Target, a DUF5611 domain-containing protein from Euryarchaeota: MQEYKLKRGFKPETDRIHECLKEAFPSEIKEEDGKFVTSYGVLSKITVWIEGKKLAVDTESDTSMTDDELILDSNKRFRDFLYAATGYTAKERLKQAKKEVSK

Starting nanobody, numbered sequentially along the chain: QVQLVESGGGLVQAGGSLRLSCAASRYTDVIDVMAWFRRAPGKEREFVAAILVNTGKTYYADSVKGRFTISRDHAKNTVSLQMNSLRPEDTAVYYCAISKSYFGFDDELYYDYWGQGTRVTVSA

A model of the two together, with the target as the first chain:
């Protein structure tokens, strides 16, 4: 499970996060216990929700997957989702995570 | 507590080769991904190479593709990085890392366990 900071202007609102998931992944999205659940490719389960003012994400992977293109596409779509939802690039998110730990 | 120990770093002239090695010990869970990252002076740590343990598939950063080869010794829980045709821009501290997940294998955020690093210096 990872928590992600949201950039200014990217509201911690469940409807917005739901739309970000729909744009990133072609799979049906279910709502379970106030969380959105979907899957794609190597990601056998993707669970997202709002935790306070942050985006929370939990994932499970299919480690038996051998399809390189699908593994790479799964990673690309997940990065696209995080960018759309948080407003931060992967480098920016990493920089923020390092600041949190080092403090 | 997982312990990762890198070795094989050193000083080498441009065009030369080095082989890095990393041993993982005291790991009780299944390792899904083993990877190398590097940090050049004044730069952010960046992805170099990964191997997906269960399938043996390998992935490389564009900057090292064709020059570096990642491999593993399943019996010893070790991963190696053969670095050929080294350039001054390959100068960095090289880190071994492991993850429990196939997604995000090129993103250091998703790696839970890190070695202390081994220094590689490539002189012109």
């Amino acid at each position: 499970m990872q928590e992600y900071k949201l950039k200014r202007g990217f509201k911690p609102e469940t409807d917005r996060i739901h739309e970000c998931l729909k744009e990133a992944f072609p799979s049906e999205i279910k709502e379970e216990d106030g969380k959105f659940v979907t899957s794609y490719g190597v990601l056998s389960k993707i669970t997202v929700w709002i935790e306070g003012k942050k985006l929370a994400v939990d994932t499970e992977s299919d480690t038996s997957m051998t399809d390189d293109e699908l593994i790479l596409d799964s990673n690309k779509r997940f990065r696209d989702f995080l960018y759309a939802a948080t407003g931060y690039t992967a480098k920016e998110r990493l920089k923020q995570a390092k600041k949190e730990v080092s403090k | 507590q997982v312990q990762l120990v890198e070795s094989g770093g050193g000083l080498v002239q441009a065009g030369g080769s080095l082989r890095l090695s990393c041993a993982a010990s005291r790991y009780t869970d299944v390792i899904d991904v083993m990877a190398w990252f590097r940090r050049a002076p004044g730069k952010e740590r960046e992805f170099v190479a990964a191997i997906l343990v269960n399938t043996g598939k390998t992935y490389y950063a564009d900057s090292v593709k064709g020059r570096f080869t990642i491999s593993r010794d399943h019996a010893k829980n070790t991963v190696s990085l053969q670095m050929n045709s080294l350039r001054p821009e390959d100068t960095a501290v090289y880190y071994c890392a492991i993850s429990k997940s196939y997604f995000g294998f090129d993103d250091e955020l998703y790696y839970d366990y890190w070695g202390q690093g081994t220094r590689v210096t490539v002189s012109a």

All structures here are predictions, and the changes in binding are computed from them rather than measured.

## Step 1: Leu52→Ile

Leu52→Ile, in the binder's CDR2, is predicted to weaken binding. The leucine only grazes target Ile71, and the variant cannot be placed reliably on the target. So light a contact does not explain the result. The starting design remains the current lead.

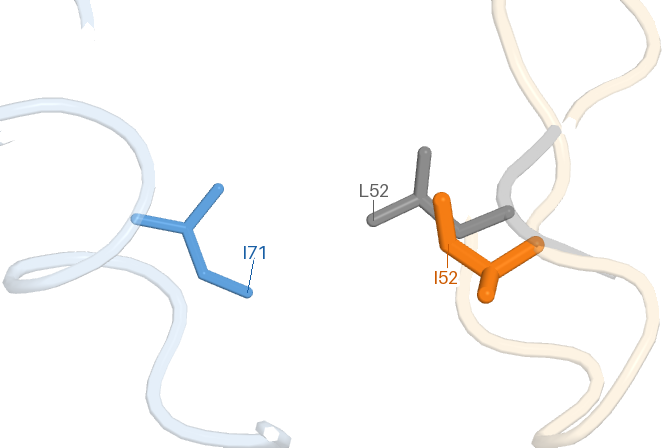
Leu52→Ile beside target Ile71, with the old side chain in gray, the new one in orange and target residues in blue. Dashes in these pictures mark polar contacts in a single prediction; some don't hold up in repeat predictions, and the text doesn't count them.

## Step 2: Asp32→Ser and Glu108→Trp

Combining Asp32→Ser in CDR1 with Glu108→Trp in CDR3 gives a poorer predicted binder. In the current lead, Asp32 rests against target Thr63, while Glu108 lies against target Leu94 and forms a salt bridge with target Lys98. The variant has no dependable pose, and either mutation could be responsible. Neither is kept.

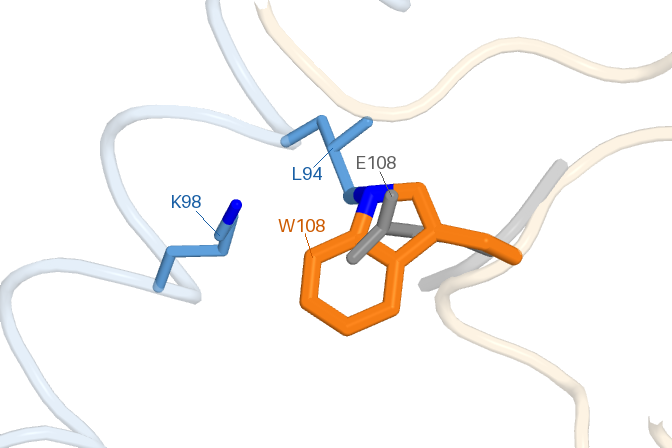
Glu108→Trp with target Leu94 and Lys98.

## Step 3: Gly104→Asn and Leu109→Arg

With Gly104→Asn and Leu109→Arg, both in CDR3, the modelled interaction gets weaker. The glycine's backbone hydrogen-bonds to target Asn75, and the leucine brushes target Gln2, Tyr4, Leu94 and Ala97. Crowding near Asn75 or a new charge beside partly nonpolar surface could be at fault, but the variant's placement is uncertain. The pair is dropped.

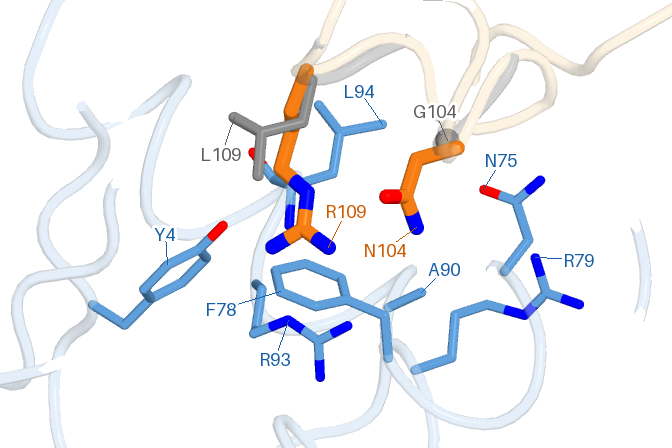
Gly104→Asn and Leu109→Arg among target residues including Tyr4, Asn75 and Leu94.

## Step 4: Tyr102→Glu

The CDR3 variant Tyr102→Glu is predicted to bind worse and is set aside. The tyrosine sits against target Val42 and Thr63 and hydrogen-bonds to the Thr63 backbone. No reliable pose emerges for glutamate, whose charge is probably costly to shield from water next to a valine.

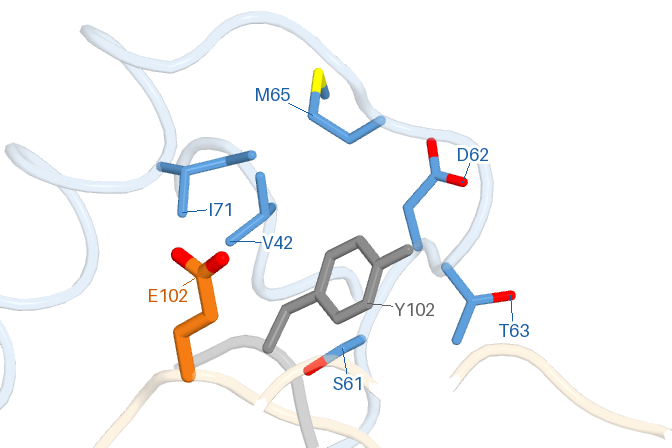
Tyr102→Glu near target Val42, Ser61, Asp62 and Thr63.

## Step 5: Phe103→Leu

Phe103→Leu, in CDR3, is predicted to strengthen binding greatly, and the variant becomes the current lead. Leucine nestles against the same target residues as phenylalanine: Leu43, Thr59 and Phe78. The backbone of binder Tyr102 also gains a hydrogen bond to target Asn75. The smaller side chain may fit this largely hydrophobic patch more easily, letting the loop settle against the target.

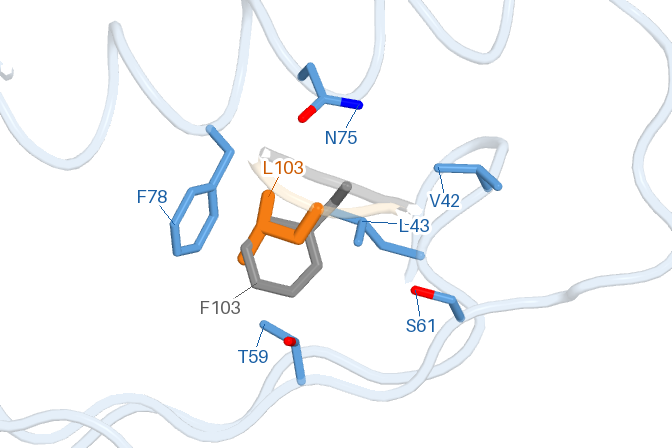
Phe103→Leu with target Leu43, Thr59, Asn75 and Phe78.

## Step 6: Glu108→Trp

Made alone in the current lead, Glu108→Trp is expected to reduce affinity sharply. Tryptophan could in principle cover target Leu94, but it cannot replace the salt bridge to target Lys98, and the variant finds no convincing position. Lost charge and added bulk are both plausible causes. Glu108 stays.

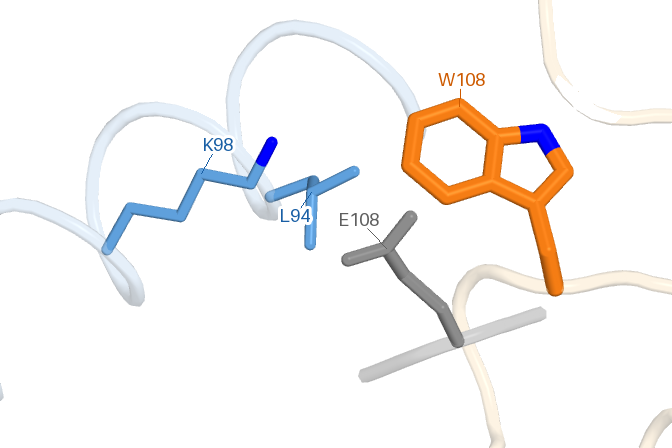
Glu108→Trp alongside target Leu94 and Lys98.

## Step 7: Glu108→Gln

Glu108→Gln yields a far poorer predicted binder and is discarded. Glutamine is nearly the size and shape of glutamate but is neutral, and the complex is again uncertain. Taken with the tryptophan result, this suggests that the position needs a negative charge opposite target Lys98.

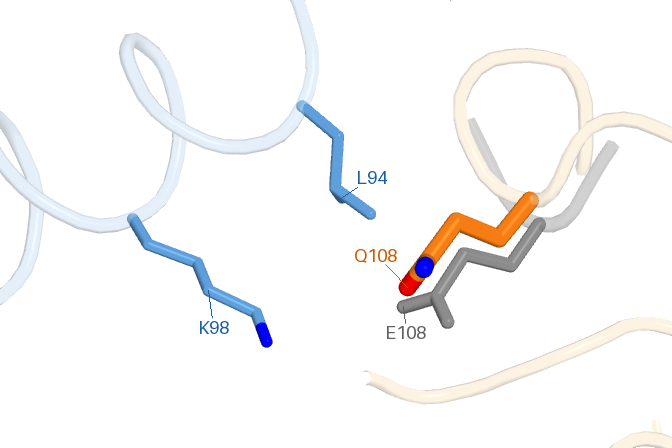
Glu108→Gln with target Leu94 and Lys98.

## Step 8: Tyr110→Asp

After Tyr110→Asp in CDR3, the modelled interaction gets much weaker. The tyrosine hydrogen-bonds to target Tyr4. Aspartate is probably too short to reach that partner, although there is no trustworthy pose to confirm this. The current lead keeps Tyr110.

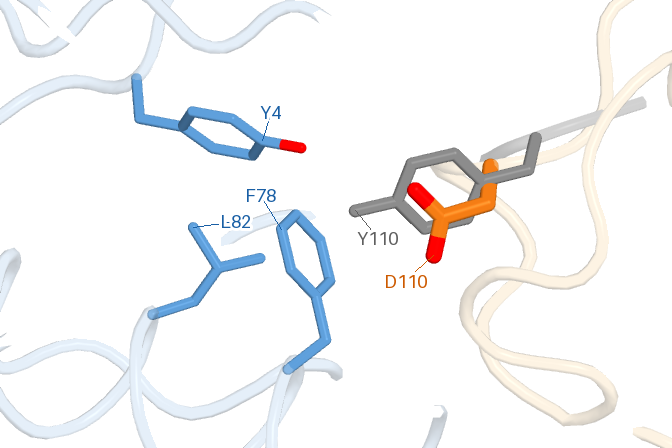
Tyr110→Asp near target Tyr4, Phe78 and Leu82.

## Step 9: Tyr102→Leu and Asp107→Gln

Together, the CDR3 mutations Tyr102→Leu and Asp107→Gln are expected to enhance affinity, and both are carried forward. Leucine keeps the contacts with target Val42 and Thr63 and adds packing against Ser61, while the tyrosine's hydrogen bonds to target Ser61, Thr63 and Asn75 disappear. Glutamine skims target Ala90, as aspartate does, and just reaches target Arg79.

Elsewhere, binder Glu44 loses its salt bridge to target Lys98. A closer nonpolar fit at 102 or the removal of charge at 107 may outweigh these losses, but the two effects cannot be separated.

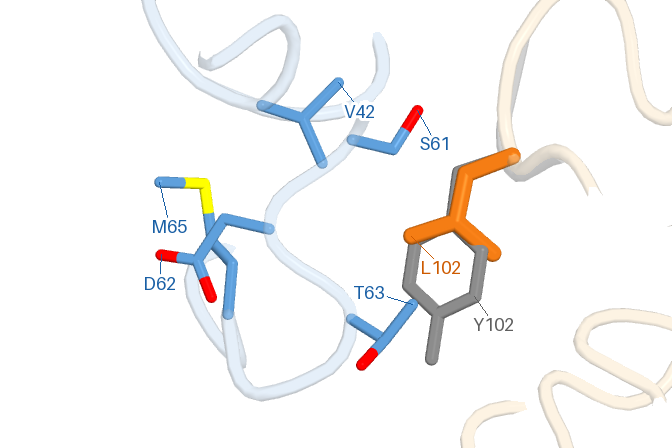
Tyr102→Leu with target Val42, Ser61 and Thr63.

## Step 10: Lys57→Ile

With Lys57→Ile in CDR2, the nanobody is predicted to bind better and becomes the current lead. Isoleucine preserves the packing against target Thr66 and Asp68 but gives up lysine's salt bridge to Asp68 and its hydrogen bond to the Thr66 backbone. Nonpolar contact may matter more here than charge pairing.

Other shifts may also contribute. Binder Tyr59 moves its hydrogen bond to the backbone of target Asp68, and target Asn75 gains a backbone hydrogen bond from binder Leu102 and contact with binder Phe105. Packing is lost between binder Thr55 and target Thr66, and between binder Leu102 and target Ser61.

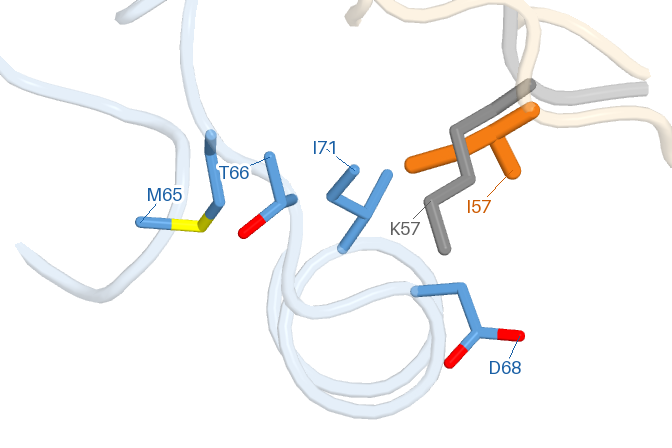
Lys57→Ile beside target Met65, Thr66, Asp68 and Ile71.

## Step 11: Asn54→Ser

Asn54→Ser, in CDR2, is predicted to weaken binding substantially and is not adopted. The asparagine leans on target Thr63 and hydrogen-bonds to its backbone. Serine is also polar but may lack the reach for either contact, and the variant's pose is unresolved.

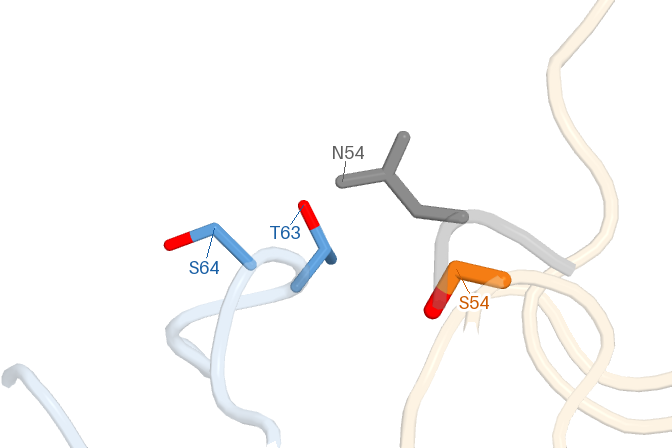
Asn54→Ser with target Thr63 and Ser64.

## Step 12: Gln107→Val

The Gln107→Val variant is predicted to bind much worse, so glutamine stays. In the current lead, Gln107 now lies firmly against target Arg79, whereas valine makes only glancing contact with Arg79 and Ala90. Binder Leu102 regains packing against target Ser61, which does not compensate. A short, branched side chain seems less able than a long, polar one to lie along the arginine.

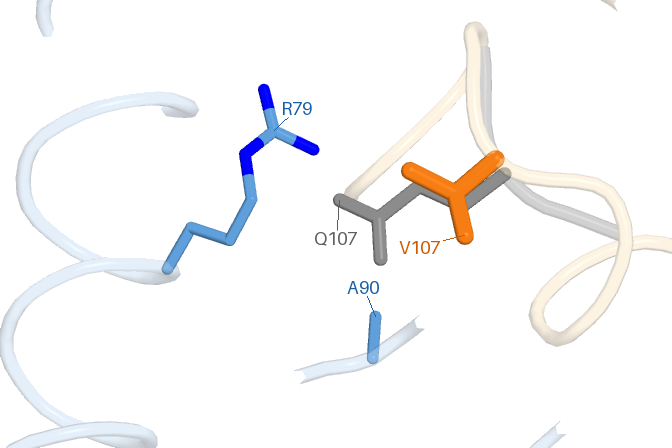
Gln107→Val near target Arg79 and Ala90.

## Step 13: Leu102→Glu and Glu108→Arg

Pairing Leu102→Glu with Glu108→Arg is expected to reduce affinity severely. The first mutation puts a charge where leucine meets target Val42 and Thr63, and the second replaces the salt bridge to target Lys98 with a like charge. Earlier steps make both suspect, but their shares are unknown and no credible pose results. The current lead is unchanged.

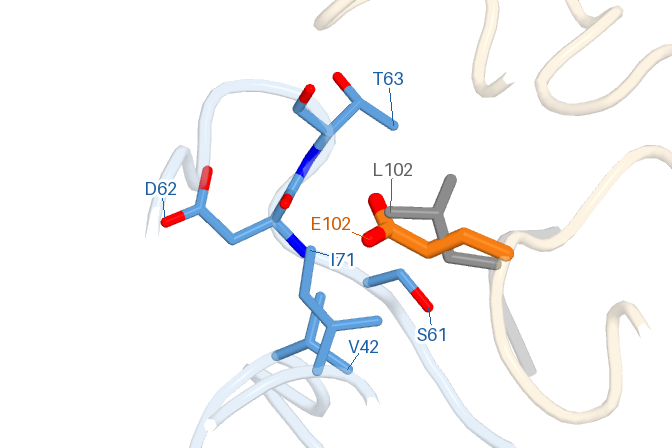
Leu102→Glu with target Val42, Ser61, Asp62 and Thr63.

## Step 14: Ser101→Thr

With Ser101→Thr in CDR3, the modelled interaction gets stronger, and the mutation joins the current lead. Serine only brushes target Thr59 and Ser61, whereas threonine hydrogen-bonds to Ser61. Binder Leu102 also gains packing and a backbone hydrogen bond with that residue. Threonine's extra methyl group may orient the hydroxyl and steady the loop against this target strand.

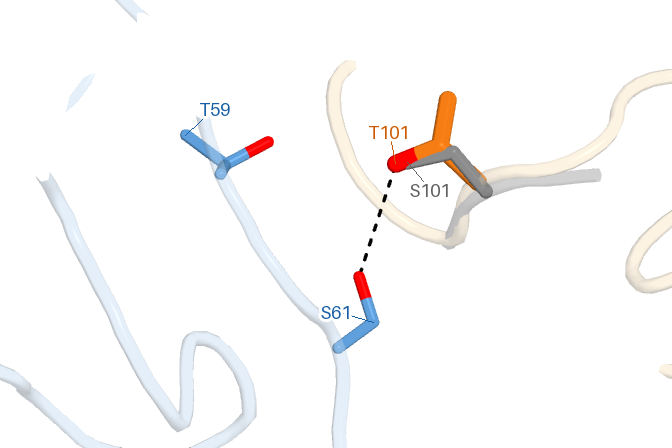
Ser101→Thr beside target Thr59 and Ser61.

## Step 15: Gly104→Ser

Gly104→Ser makes a much poorer predicted binder and is rejected. The glycine's backbone hydrogen-bonds to target Asn75, and the serine variant cannot be positioned with confidence. The site may leave no room for a side chain or require backbone angles that favor glycine. Either reading also fits the asparagine variant in step 3.

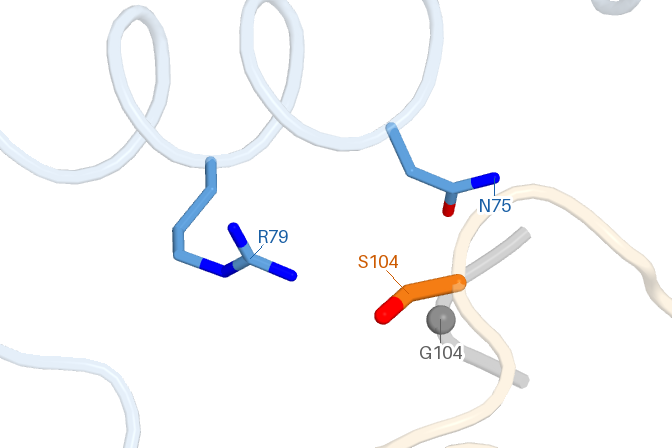
Gly104→Ser near target Asn75 and Arg79.

## Step 16: Asp106→Pro

Asp106→Pro, in CDR3, is predicted to weaken binding greatly. It removes the carboxylate that forms a salt bridge with target Arg79, and proline's ring also restricts the backbone. Without a reliable pose, lost charge and loop distortion cannot be told apart. Asp106 is retained.

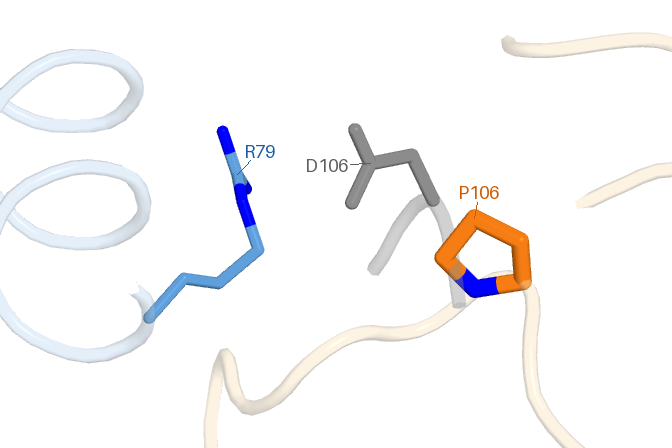
Asp106→Pro with target Arg79.

## Step 17: Leu102→Phe

Leu102→Phe is expected to reduce affinity steeply, so leucine stays. It fits against target Val42 and Ser61 while its backbone hydrogen-bonds to target Ser61 and Asn75. The variant's placement is uncertain. Because earlier leads accommodate tyrosine here, ring size alone is not an explanation, though the loop in its present form may tolerate a ring less well.

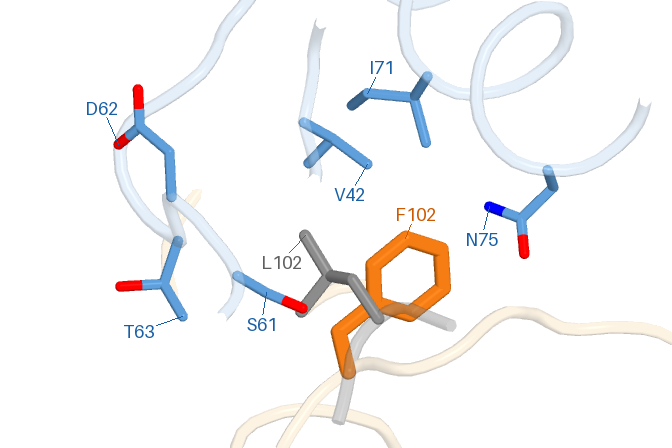
Leu102→Phe among target Val42, Ser61, Thr63 and Asn75.

## Step 18: Thr101→Asp

The Thr101→Asp variant is predicted to bind far worse and is not kept. It lacks the hydroxyl with which threonine can hydrogen-bond to target Ser61, and it has no well-defined pose. A charged carboxylate, which cannot donate a hydrogen bond, probably suits this spot poorly.

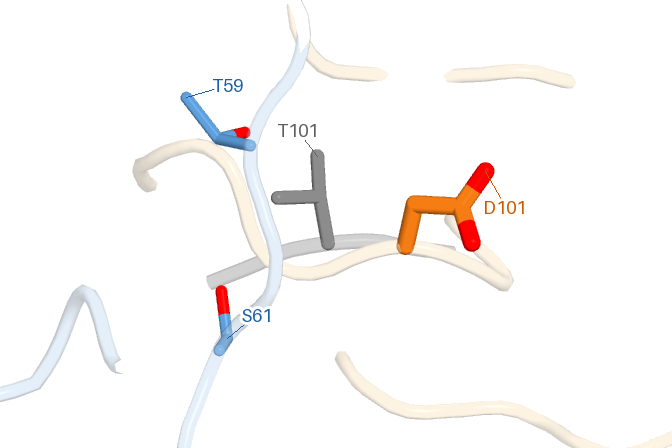
Thr101→Asp with target Thr59 and Ser61.

## The resulting design

The best design overall carries Lys57→Ile, Ser101→Thr, Tyr102→Leu, Phe103→Leu and Asp107→Gln. It is predicted to bind far better than the start, and its interface is modelled with confidence.

Final sequence: QVQLVESGGGLVQAGGSLRLSCAASRYTDVIDVMAWFRRAPGKEREFVAAILVNTGITYYADSVKGRFTISRDHAKNTVSLQMNSLRPEDTAVYYCAISKTLLGFDQELYYDYWGQGTRVTVSA

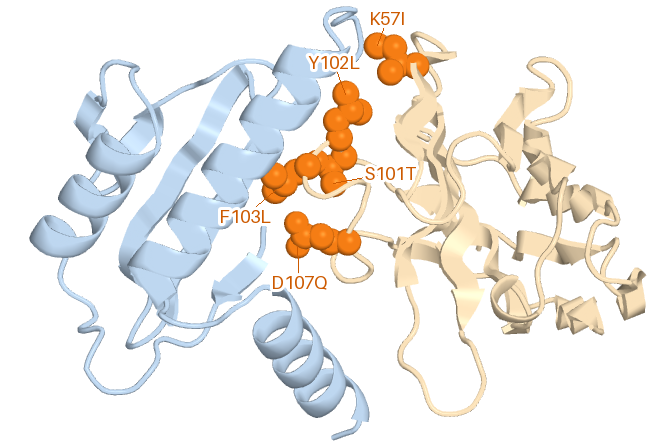
The whole final complex, with the target in pale blue, the binder in pale orange and side chains that differ from the start as orange spheres.

## What the target wants from a binder

The predictions favor an interface carried mainly by CDR3. At its center, they prefer leucine at 103 against target Leu43, Thr59 and Phe78, leucine at 102 against target Val42 and Ser61, threonine at 101 bonding to target Ser61, and glycine at 104 beside target Asn75. Further along, they favor acidic residues at 106 and 108 opposite target Arg79 and Lys98, glutamine over valine at 107, and tyrosine at 110 reaching target Tyr4. In CDR2, they prefer leucine at 52, asparagine at 54 for the backbone of target Thr63, and isoleucine at 57 against target Thr66 and Asp68. Binder Tyr59 and Phe105 contact the target helix around Leu72, but alternatives there are untested.

The predictions argue against acidic residues at 101, 102 or 110, phenylalanine at 102 or 103, a side chain at 104, proline at 106, a shorter side chain at 54, and loss of the negative charge at 108.